# Reading the interface between a minibinder and an MqsA family antitoxin

The surface this binder covers is made of beta strands rich in aromatic side chains, a neighboring helix that mixes nonpolar and charged residues, and nearby loops. It belongs to a type II toxin-antitoxin system MqsA family antitoxin from a Chloroflexota bacterium.

Target sequence: MDTQEEKMMSCSFCGGELEERLVQHEYRWEGKLFVFEDIPARVCRQCGEKYFDAKVVKAMERAVLCQLKPKRILQVPLFSYSEVAVA

Starting minibinder, 90 residues: GKLSASTAKLIKAVIAEFDLNEKGAMVEDERGNYIQLLMRPDGDNLIYDAIFYINGRTRRARKIAKAKLSKRAIKRFVEREMRRFLRENQ

Predicted structure:
């Protein structure tokens, strides 16, 4: 009999049901933004909190800290307020 | 303490998730704030690393232990470092 590690299926704060989904996560480290897609998470149906397992978190950390080659580089528009304010 | 309800909630959630596996967890609220907590062995030590991303700011904290920390000890570590982080941003 193979037993998997027990997973929490109730939200720790609100008691709502957790639903397994693939999510996008914006990982922030040392002033940089890294975007991960298709990250497995358990998401609370009531309050929206997302829970990520150790293996998933360690994989994201490794990608960031070891500077693994990303799938692609996203280009993000940057504005200053002075450029968008109208006189 | 001086922790907001939402911050205290995040800490409680990540500690509960970490307690189930004692290897690592991350919990993110609906506003995108998150706490990551990881443990890894390093020689005779256990290294606990926390990352906070709260209200657009981030901080890392580390605790080195000779033996596995209790849930209470890990919670105290995370809470202490969160309070320090919040003070530094004022």
């Amino acid at each position: 009999m193979d037993t998997q590690e027990e997973k929490m299926m109730s939200c720790s704060f609100c008691g709502g049901e957790l639903e397994e989904r693939l999510v996008q996560h914006e990982y922030r480290w040392e002033g940089k933004l890294f975007v991960f897609e298709d990250i497995p998470a358990r998401v609370c149906r009531q309050c929206g909190e997302k829970y990520f397992d150790a293996k998933v978190v360690k994989a994201m950390e490794r990608a960031v800290l070891c500077q693994l080659k990303p799938k692609r580089i996203l280009q993000v528009p940057l504005f200053s307020y002075s450029e968008v304010a109208v006189a | 303490g001086k922790l907001s309800a939402s911050t205290a909630k995040l800490i409680k959630a990540v500690i509960a998730e970490f307690d189930l596996n004692e290897k690592g967890a991350m919990v993110e609220d609906e506003r995108g704030n998150y706490i990551q907590l990881l443990m890894r062995p390093d020689g005779d030590n256990l290294i606990y690393d926390a990352i906070f991303y709260i209200n657009g700011r981030t901080r890392r904290a580390r605790k080195i232990a000779k033996a596995k920390l209790s849930k209470r000890a890990i919670k105290r570590f995370v809470e202490r470092e969160m309070r320090r982080f919040l003070r530094e941003n004022q």

All structures and binding outcomes here are computed predictions, and experiments might show something different.

In the starting model, the binder's first strand pairs with the target backbone at Lys50 and Phe52. Its second strand lies against target His25, Tyr27 and the helix carrying Val57, while its first helix reaches target Phe13. Every mutation is in the binder, and each variant is compared with the parent sequence, meaning the best design up to that point.

## 1. Ala13Ser

Is Ala13Ser a predicted gain, a loss, or neutral for binding?

A large loss. Binder Ala13, in the first helix, only grazes target Ser12 and Tyr51. The serine variant has no reliable bound model, so its contacts are unknown. The site may suit a very small nonpolar side chain better than a hydroxyl that needs a partner.

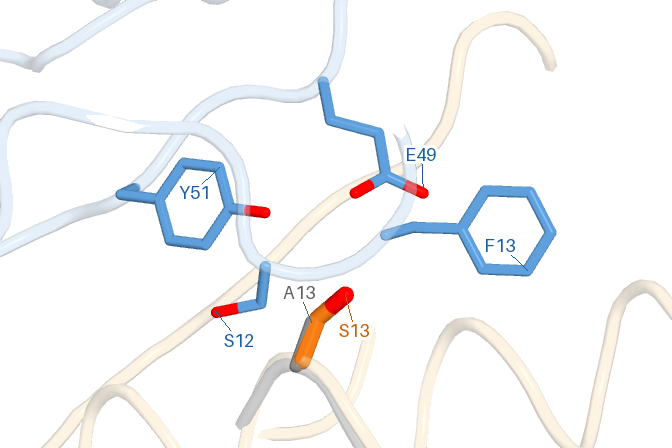
Ala13Ser is laid onto the parent's pose, with the old side chain gray, the new one orange, and target Ser12, Phe13, Glu49 and Tyr51 blue. These views use one predicted model apiece and draw its polar contacts as dashes; only those that persist from model to model count as bonds in the text.

## 2. Leu38Arg

What consequence is Leu38Arg expected to have for binding?

Predicted binding becomes much weaker. Binder Leu38, on the second strand, rests against Val57, Lys58 and Glu61 of the target helix. The variant cannot be placed with confidence. Compact nonpolar packing probably matters more here than any salt bridge arginine might offer to target Glu61.

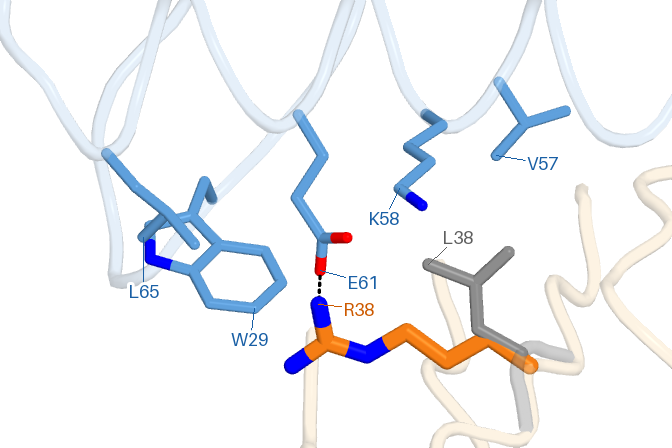
Leu38Arg is shown with target Trp29, Val57, Lys58, Glu61 and Leu65.

## 3. Lys9Arg/Gly24Val

Does Lys9Arg/Gly24Val impair predicted binding?

Yes, it does. Binder Lys9, in the first helix, lies against target Phe13, and binder Gly24, on the first strand, brushes target Ala54. No dependable complex emerges for the variant. Valine may crowd the strand, or arginine may fit the ring less well, but the effects cannot be separated.

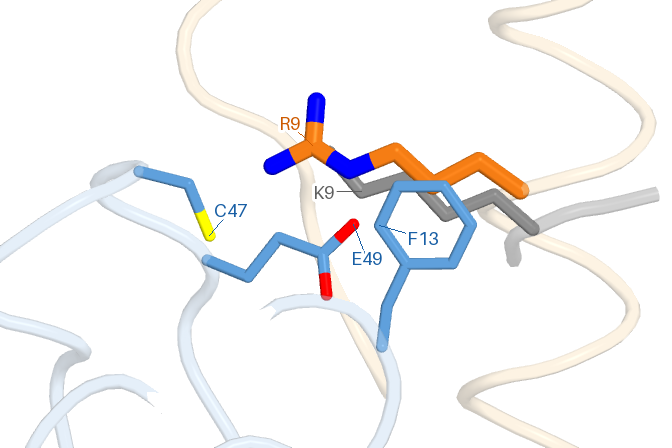
Lys9Arg is shown with target Phe13, Cys47 and Glu49.

## 4. Glu17Arg/Tyr53Leu

Would Glu17Arg/Tyr53Leu be a gain or a loss for binding?

A predicted loss. Binder Glu17, in the first helix, forms a salt bridge with target Arg42 while sitting near the negative target Asp53. Binder Tyr53, on the third strand, leans on target Arg28 and hydrogen bonds to it. The variant's placement is uncertain. Arginine could repel Arg42, and leucine lacks tyrosine's hydroxyl, so either mutation might contribute.

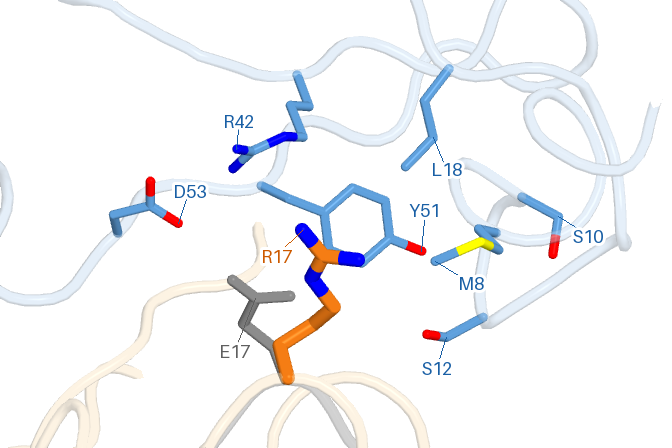
Glu17Arg is shown with target residues including Arg42, Tyr51 and Asp53.

## 5. Glu30Trp/Gln36Lys

Does Glu30Trp/Gln36Lys count as a gain, a loss, or neutral for binding?

It counts as a computed loss. Binder Glu30, in a loop, makes slight contact with target Cys47. Binder Gln36, on the second strand, hydrogen bonds to target Tyr27 and nestles against Tyr27 and Val57. Without a trustworthy model of the variant, the contacts cannot say which mutation is responsible.

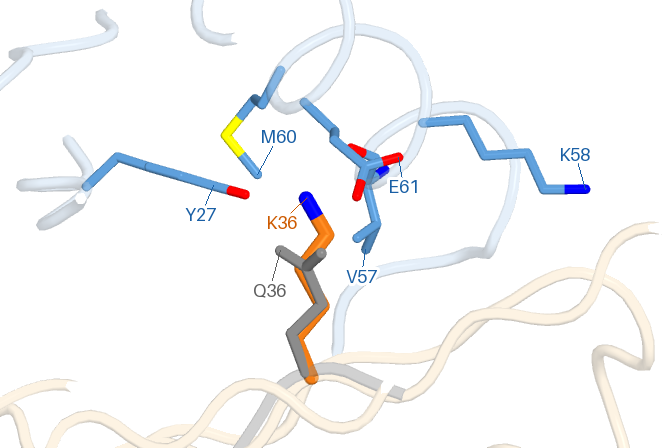
Gln36Lys is laid onto the parent's pose beside target Tyr27, Val57, Lys58, Met60 and Glu61.

## 6. Ala13Val

What does Ala13Val do to binding?

Binding is predicted to become much weaker. Alanine's light contact with target Ser12 and Tyr51 might suggest room to spare, yet the valine variant finds no convincing bound position. Since both polar serine and nonpolar valine fare badly, limited space is a plausible shared cause.

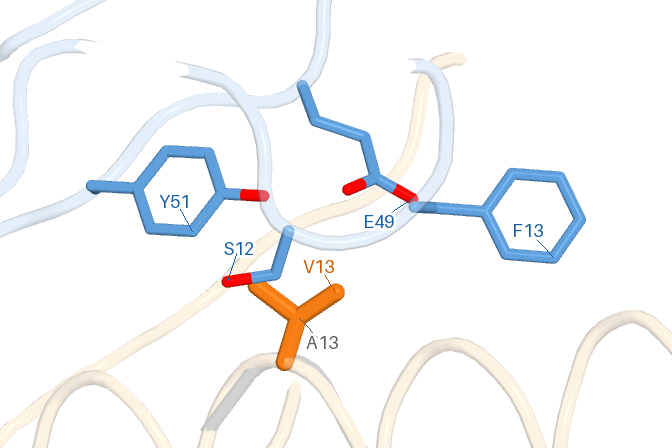
Ala13Val is laid onto the parent's pose beside target Ser12, Phe13, Glu49 and Tyr51.

## 7. Lys9Glu

Is Lys9Glu expected to impair binding?

Yes, severely. Binder Lys9 can lay its long hydrocarbon stem against target Phe13. Glutamate is shorter and would bring a negative charge near target Glu49. Both are possible reasons, although the variant's contacts cannot be reliably modelled.

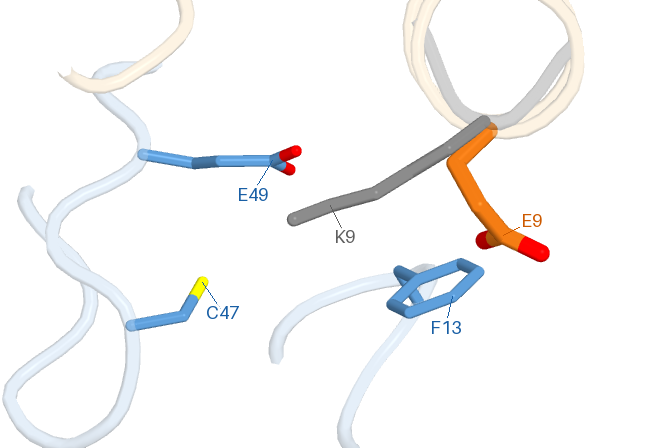
Lys9Glu is laid onto the parent's pose beside target Phe13, Cys47 and Glu49.

## 8. Glu28Thr

Would binding gain or lose from Glu28Thr?

It is predicted to lose heavily. Binder Glu28, on the first strand, hydrogen bonds to target His25, rests against target Lys50 and pairs with the Lys50 backbone. The variant yields no credible complex. Threonine generally suits strands, so the likelier problem is a side chain too short to keep glutamate's contacts.

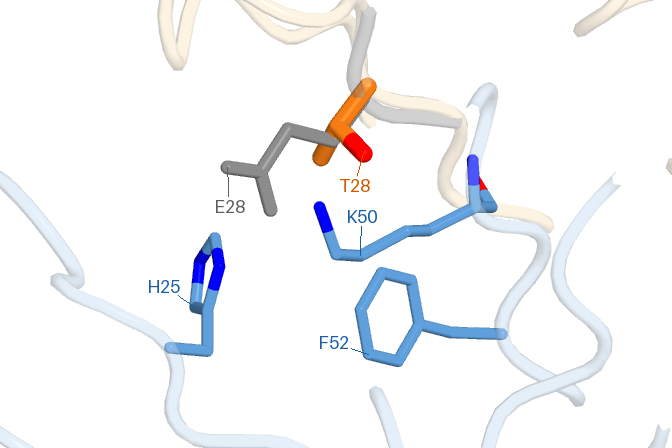
Glu28Thr is laid onto the parent's pose beside target His25, Lys50 and Phe52.

## 9. Arg40Leu

Is Arg40Leu best described as a gain, a loss, or neutral for binding?

A predicted loss. Binder Arg40, on the second strand, has no persistent contact with the target, and the leucine variant has no well-defined bound position. The contacts do not explain this result.

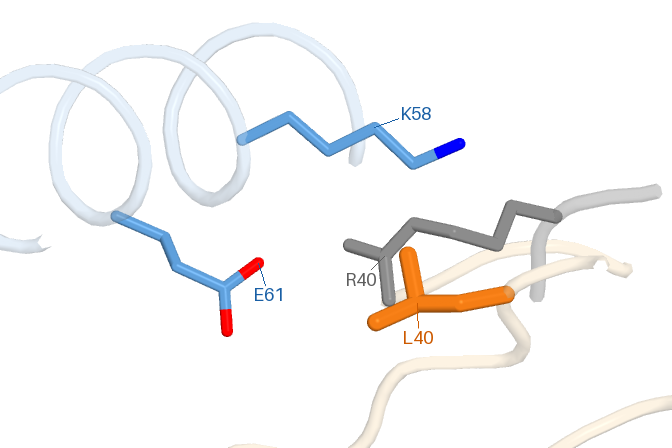
Arg40Leu is shown with target Lys58 and Glu61.

## 10. Ala16Leu/Gly24Tyr

How does Ala16Leu/Gly24Tyr affect binding?

Computed binding becomes far weaker. Binder Ala16, in the first helix, just reaches target Ser12, and binder Gly24 skims target Ala54. Where the variant sits is unresolved. Crowding would fit both variants that enlarge position 24, but each carries a second mutation that could be responsible.

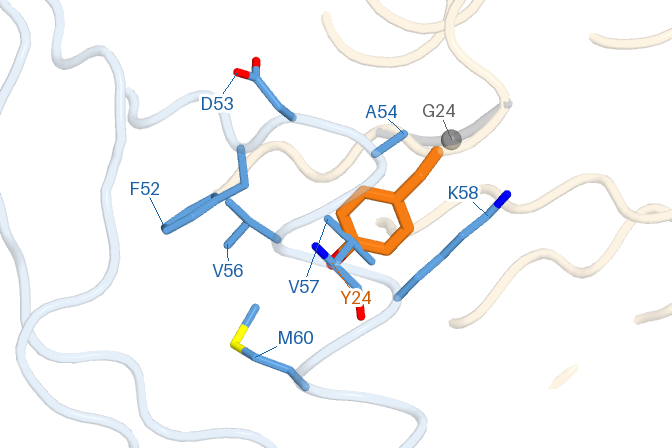
Gly24Tyr is laid onto the parent's pose beside target residues including Phe52, Asp53, Ala54 and Val57.

## 11. Glu17Leu

Does Glu17Leu impair binding to the target?

No, it greatly improves predicted binding, and this variant becomes the parent sequence. Binder Glu17 has a salt bridge with target Arg42 but also a like charge nearby in target Asp53. Leucine gives up the bridge and settles against target Met9 and Tyr51. Nonpolar packing and relief from repulsion apparently outweigh the lost ion pair, so a salt bridge is best judged together with its surroundings.

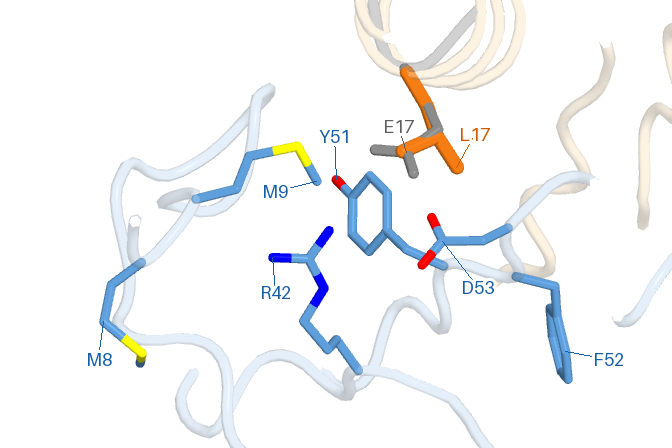
Glu17Leu is shown with target Met8, Met9, Arg42, Tyr51, Phe52 and Asp53.

## 12. Glu30Trp/Tyr53Lys

Would Glu30Trp/Tyr53Lys be a gain or a loss for binding?

A modelled loss, so neither mutation is kept. Binder Glu30 now rests against target Cys47, which tryptophan hardly reaches. Replacing binder Tyr53 with lysine trades packing and a hydrogen bond with target Arg28 for a like charge beside it. Binder Tyr34 also loses its hydrogen bond to the Arg28 backbone, although binder Leu17 and Leu20 gain contacts near the target's N-terminus. Disruption around Arg28 is a plausible cause, but neither mutation is tested alone.

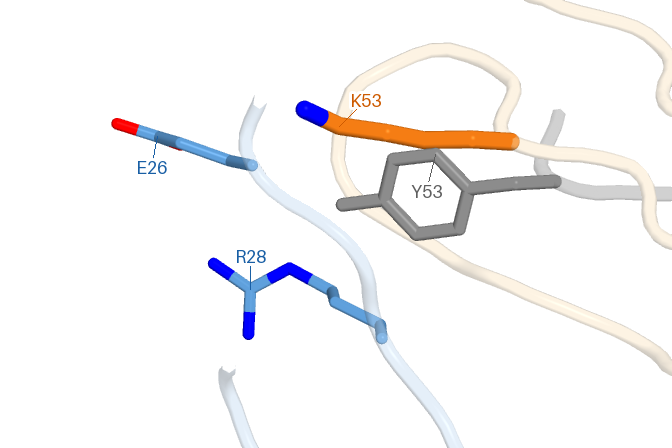
Tyr53Lys is shown with target Glu26 and Arg28.

## 13. Val27Ala

For binding, is Val27Ala a gain, a loss, or neutral?

A large predicted loss, and the parent sequence stands. Binder Val27, on the first strand, sits against target Tyr51. Alanine still touches that ring, and binder Leu17 and Leu20 even gain contact with target Met8, so the contacts alone do not explain the drop. Valine probably covers the ring more fully and supports the strand better.

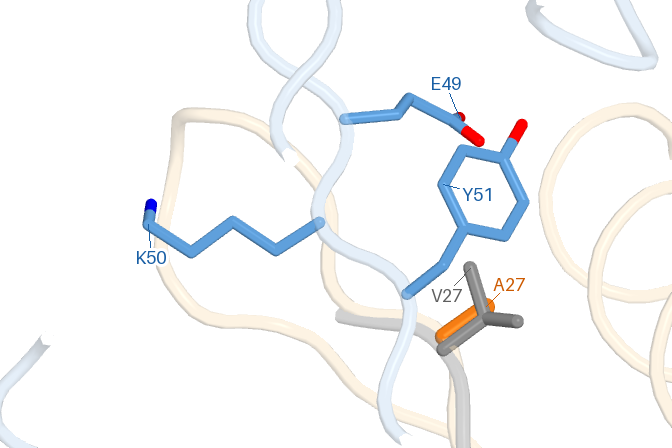
Val27Ala is shown with target Glu49, Lys50 and Tyr51.

## 14. Asn21Asp/Glu30Arg

What consequence does Asn21Asp/Glu30Arg have for binding?

Predicted binding becomes stronger, and both mutations join Glu17Leu in the parent sequence. Binder position 21, in the first helix, grazes target Ala54 before and after, while Arg30 touches target Cys47 less than glutamate does. Elsewhere, binder Leu17 and Leu20 gain packing against target Met8, and binder Tyr34 against target Arg28. The benefit may be indirect, and it cannot be assigned to either mutation.

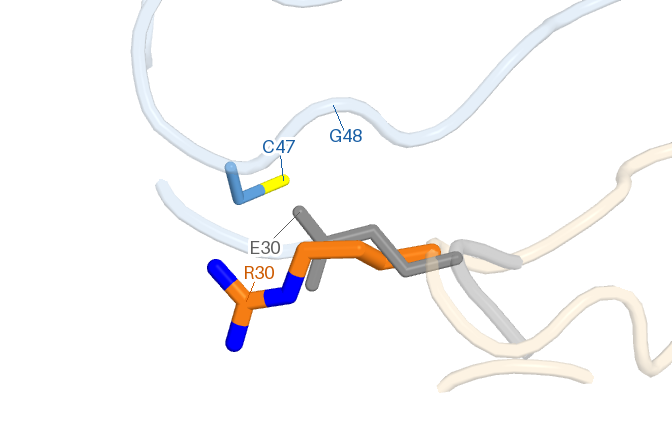
Glu30Arg is shown with target Cys47 and Gly48.

## 15. Ile51Ala

Is binding impaired by Ile51Ala?

No, computed binding improves, and the mutation is carried forward. Binder Ile51, on the third strand, lies against target Trp29, whereas alanine makes no lasting target contact. Binder Arg60 also loses its salt bridge with target Glu30. These losses do not explain the gain, though a smaller side chain might let the neighboring surfaces settle together.

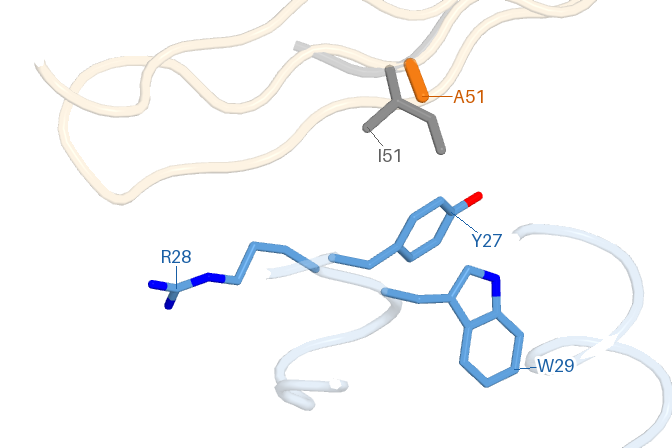
Ile51Ala is shown with target Tyr27, Arg28 and Trp29.

## 16. Gln36Arg

Would Gln36Arg be a gain or a loss for predicted binding?

Neither one, so the parent sequence keeps glutamine. Both side chains hydrogen bond to target Tyr27 and fit against Tyr27 and Val57. Arginine seems to do the same job, which suggests that positive charge at position 36 is not enough to explain the Glu30Trp/Gln36Lys result, although that variant has a different parent.

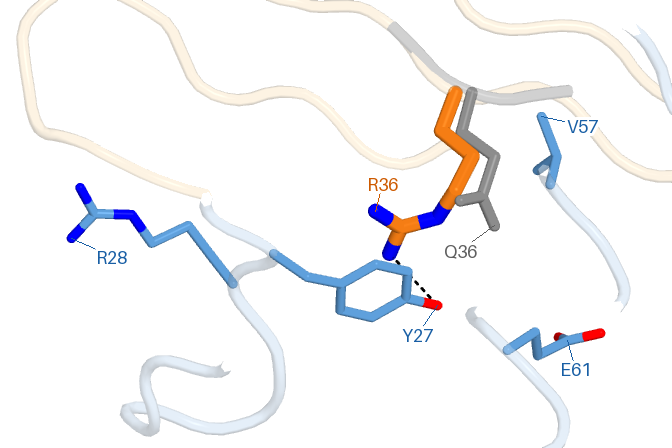
Gln36Arg is shown with target Tyr27, Arg28, Val57 and Glu61.

## 17. Lys23Pro

Does Lys23Pro rate as a gain, a loss, or neutral for binding?

It is predicted to be neutral and is not kept. At this binder loop position, lysine and proline alike only brush target Ala54 and Lys58. Binder Glu22 gains contact with Ala54, while the backbone of binder Met39 loses a hydrogen bond to Lys58. The two changes may offset each other.

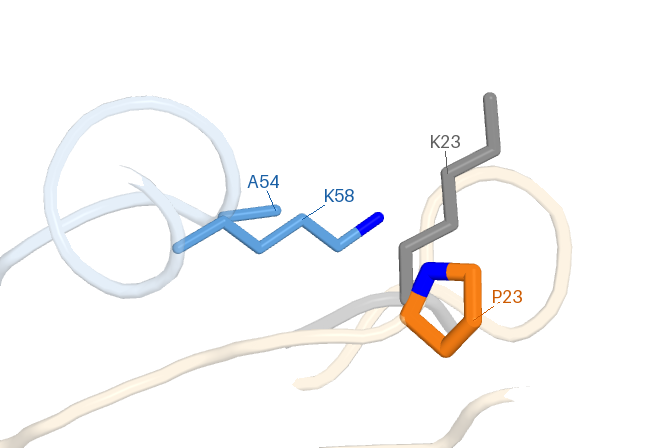
Lys23Pro is shown with target Ala54 and Lys58.

## What this target wants from a binder

The best design overall is Glu17Leu/Asn21Asp/Glu30Arg/Ile51Ala. Its interface is confidently modelled, and its predicted binding is far better than that of the starting design.

Final sequence: GKLSASTAKLIKAVIALFDLDEKGAMVEDRRGNYIQLLMRPDGDNLIYDAAFYINGRTRRARKIAKAKLSKRAIKRFVEREMRRFLRENQ

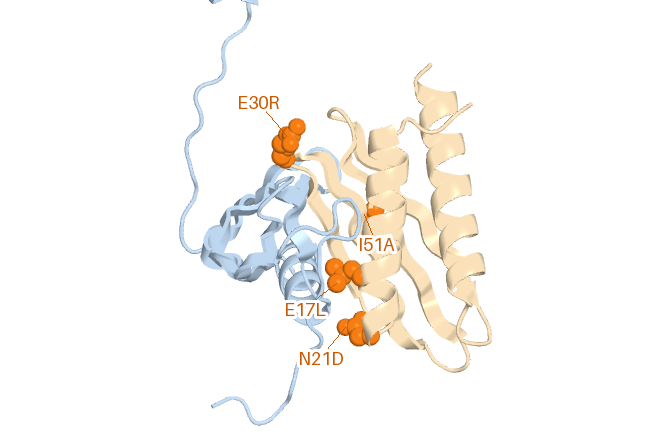
The whole final complex is shown with the target pale blue, the binder pale orange, and side chains that differ from the start as orange spheres.

The predictions favor a binder strand that pairs with the target backbone, joining binder Gly24, Met26 and Glu28 to target Ala54, Phe52 and Lys50, respectively. Beside it, they favor nonpolar side chains of well-matched size around target Tyr51: alanine at binder position 13, valine at 27 and leucine at 17, the source of the largest gain.

Around this core, the favored design keeps binder Lys9 on target Phe13, binder Glu28 within reach of target His25, and binder Leu38 on the target helix. Binder Tyr34 and Tyr53 supply rings and hydrogen bonds for target Arg28, while either glutamine or arginine at position 36 serves target Tyr27. Alanine is preferred to isoleucine at binder position 51, and binder Asp21 and Arg30 are supported only as a pair.

The predictions argue against enlarging binder Ala13, shortening Val27 or Glu28, reversing the charge of Lys9, putting arginine at 38, or putting leucine at 40. Added bulk at binder positions 16 and 24, tryptophan at 30 and replacement of Tyr53 also call for caution, although that evidence comes only from paired mutations.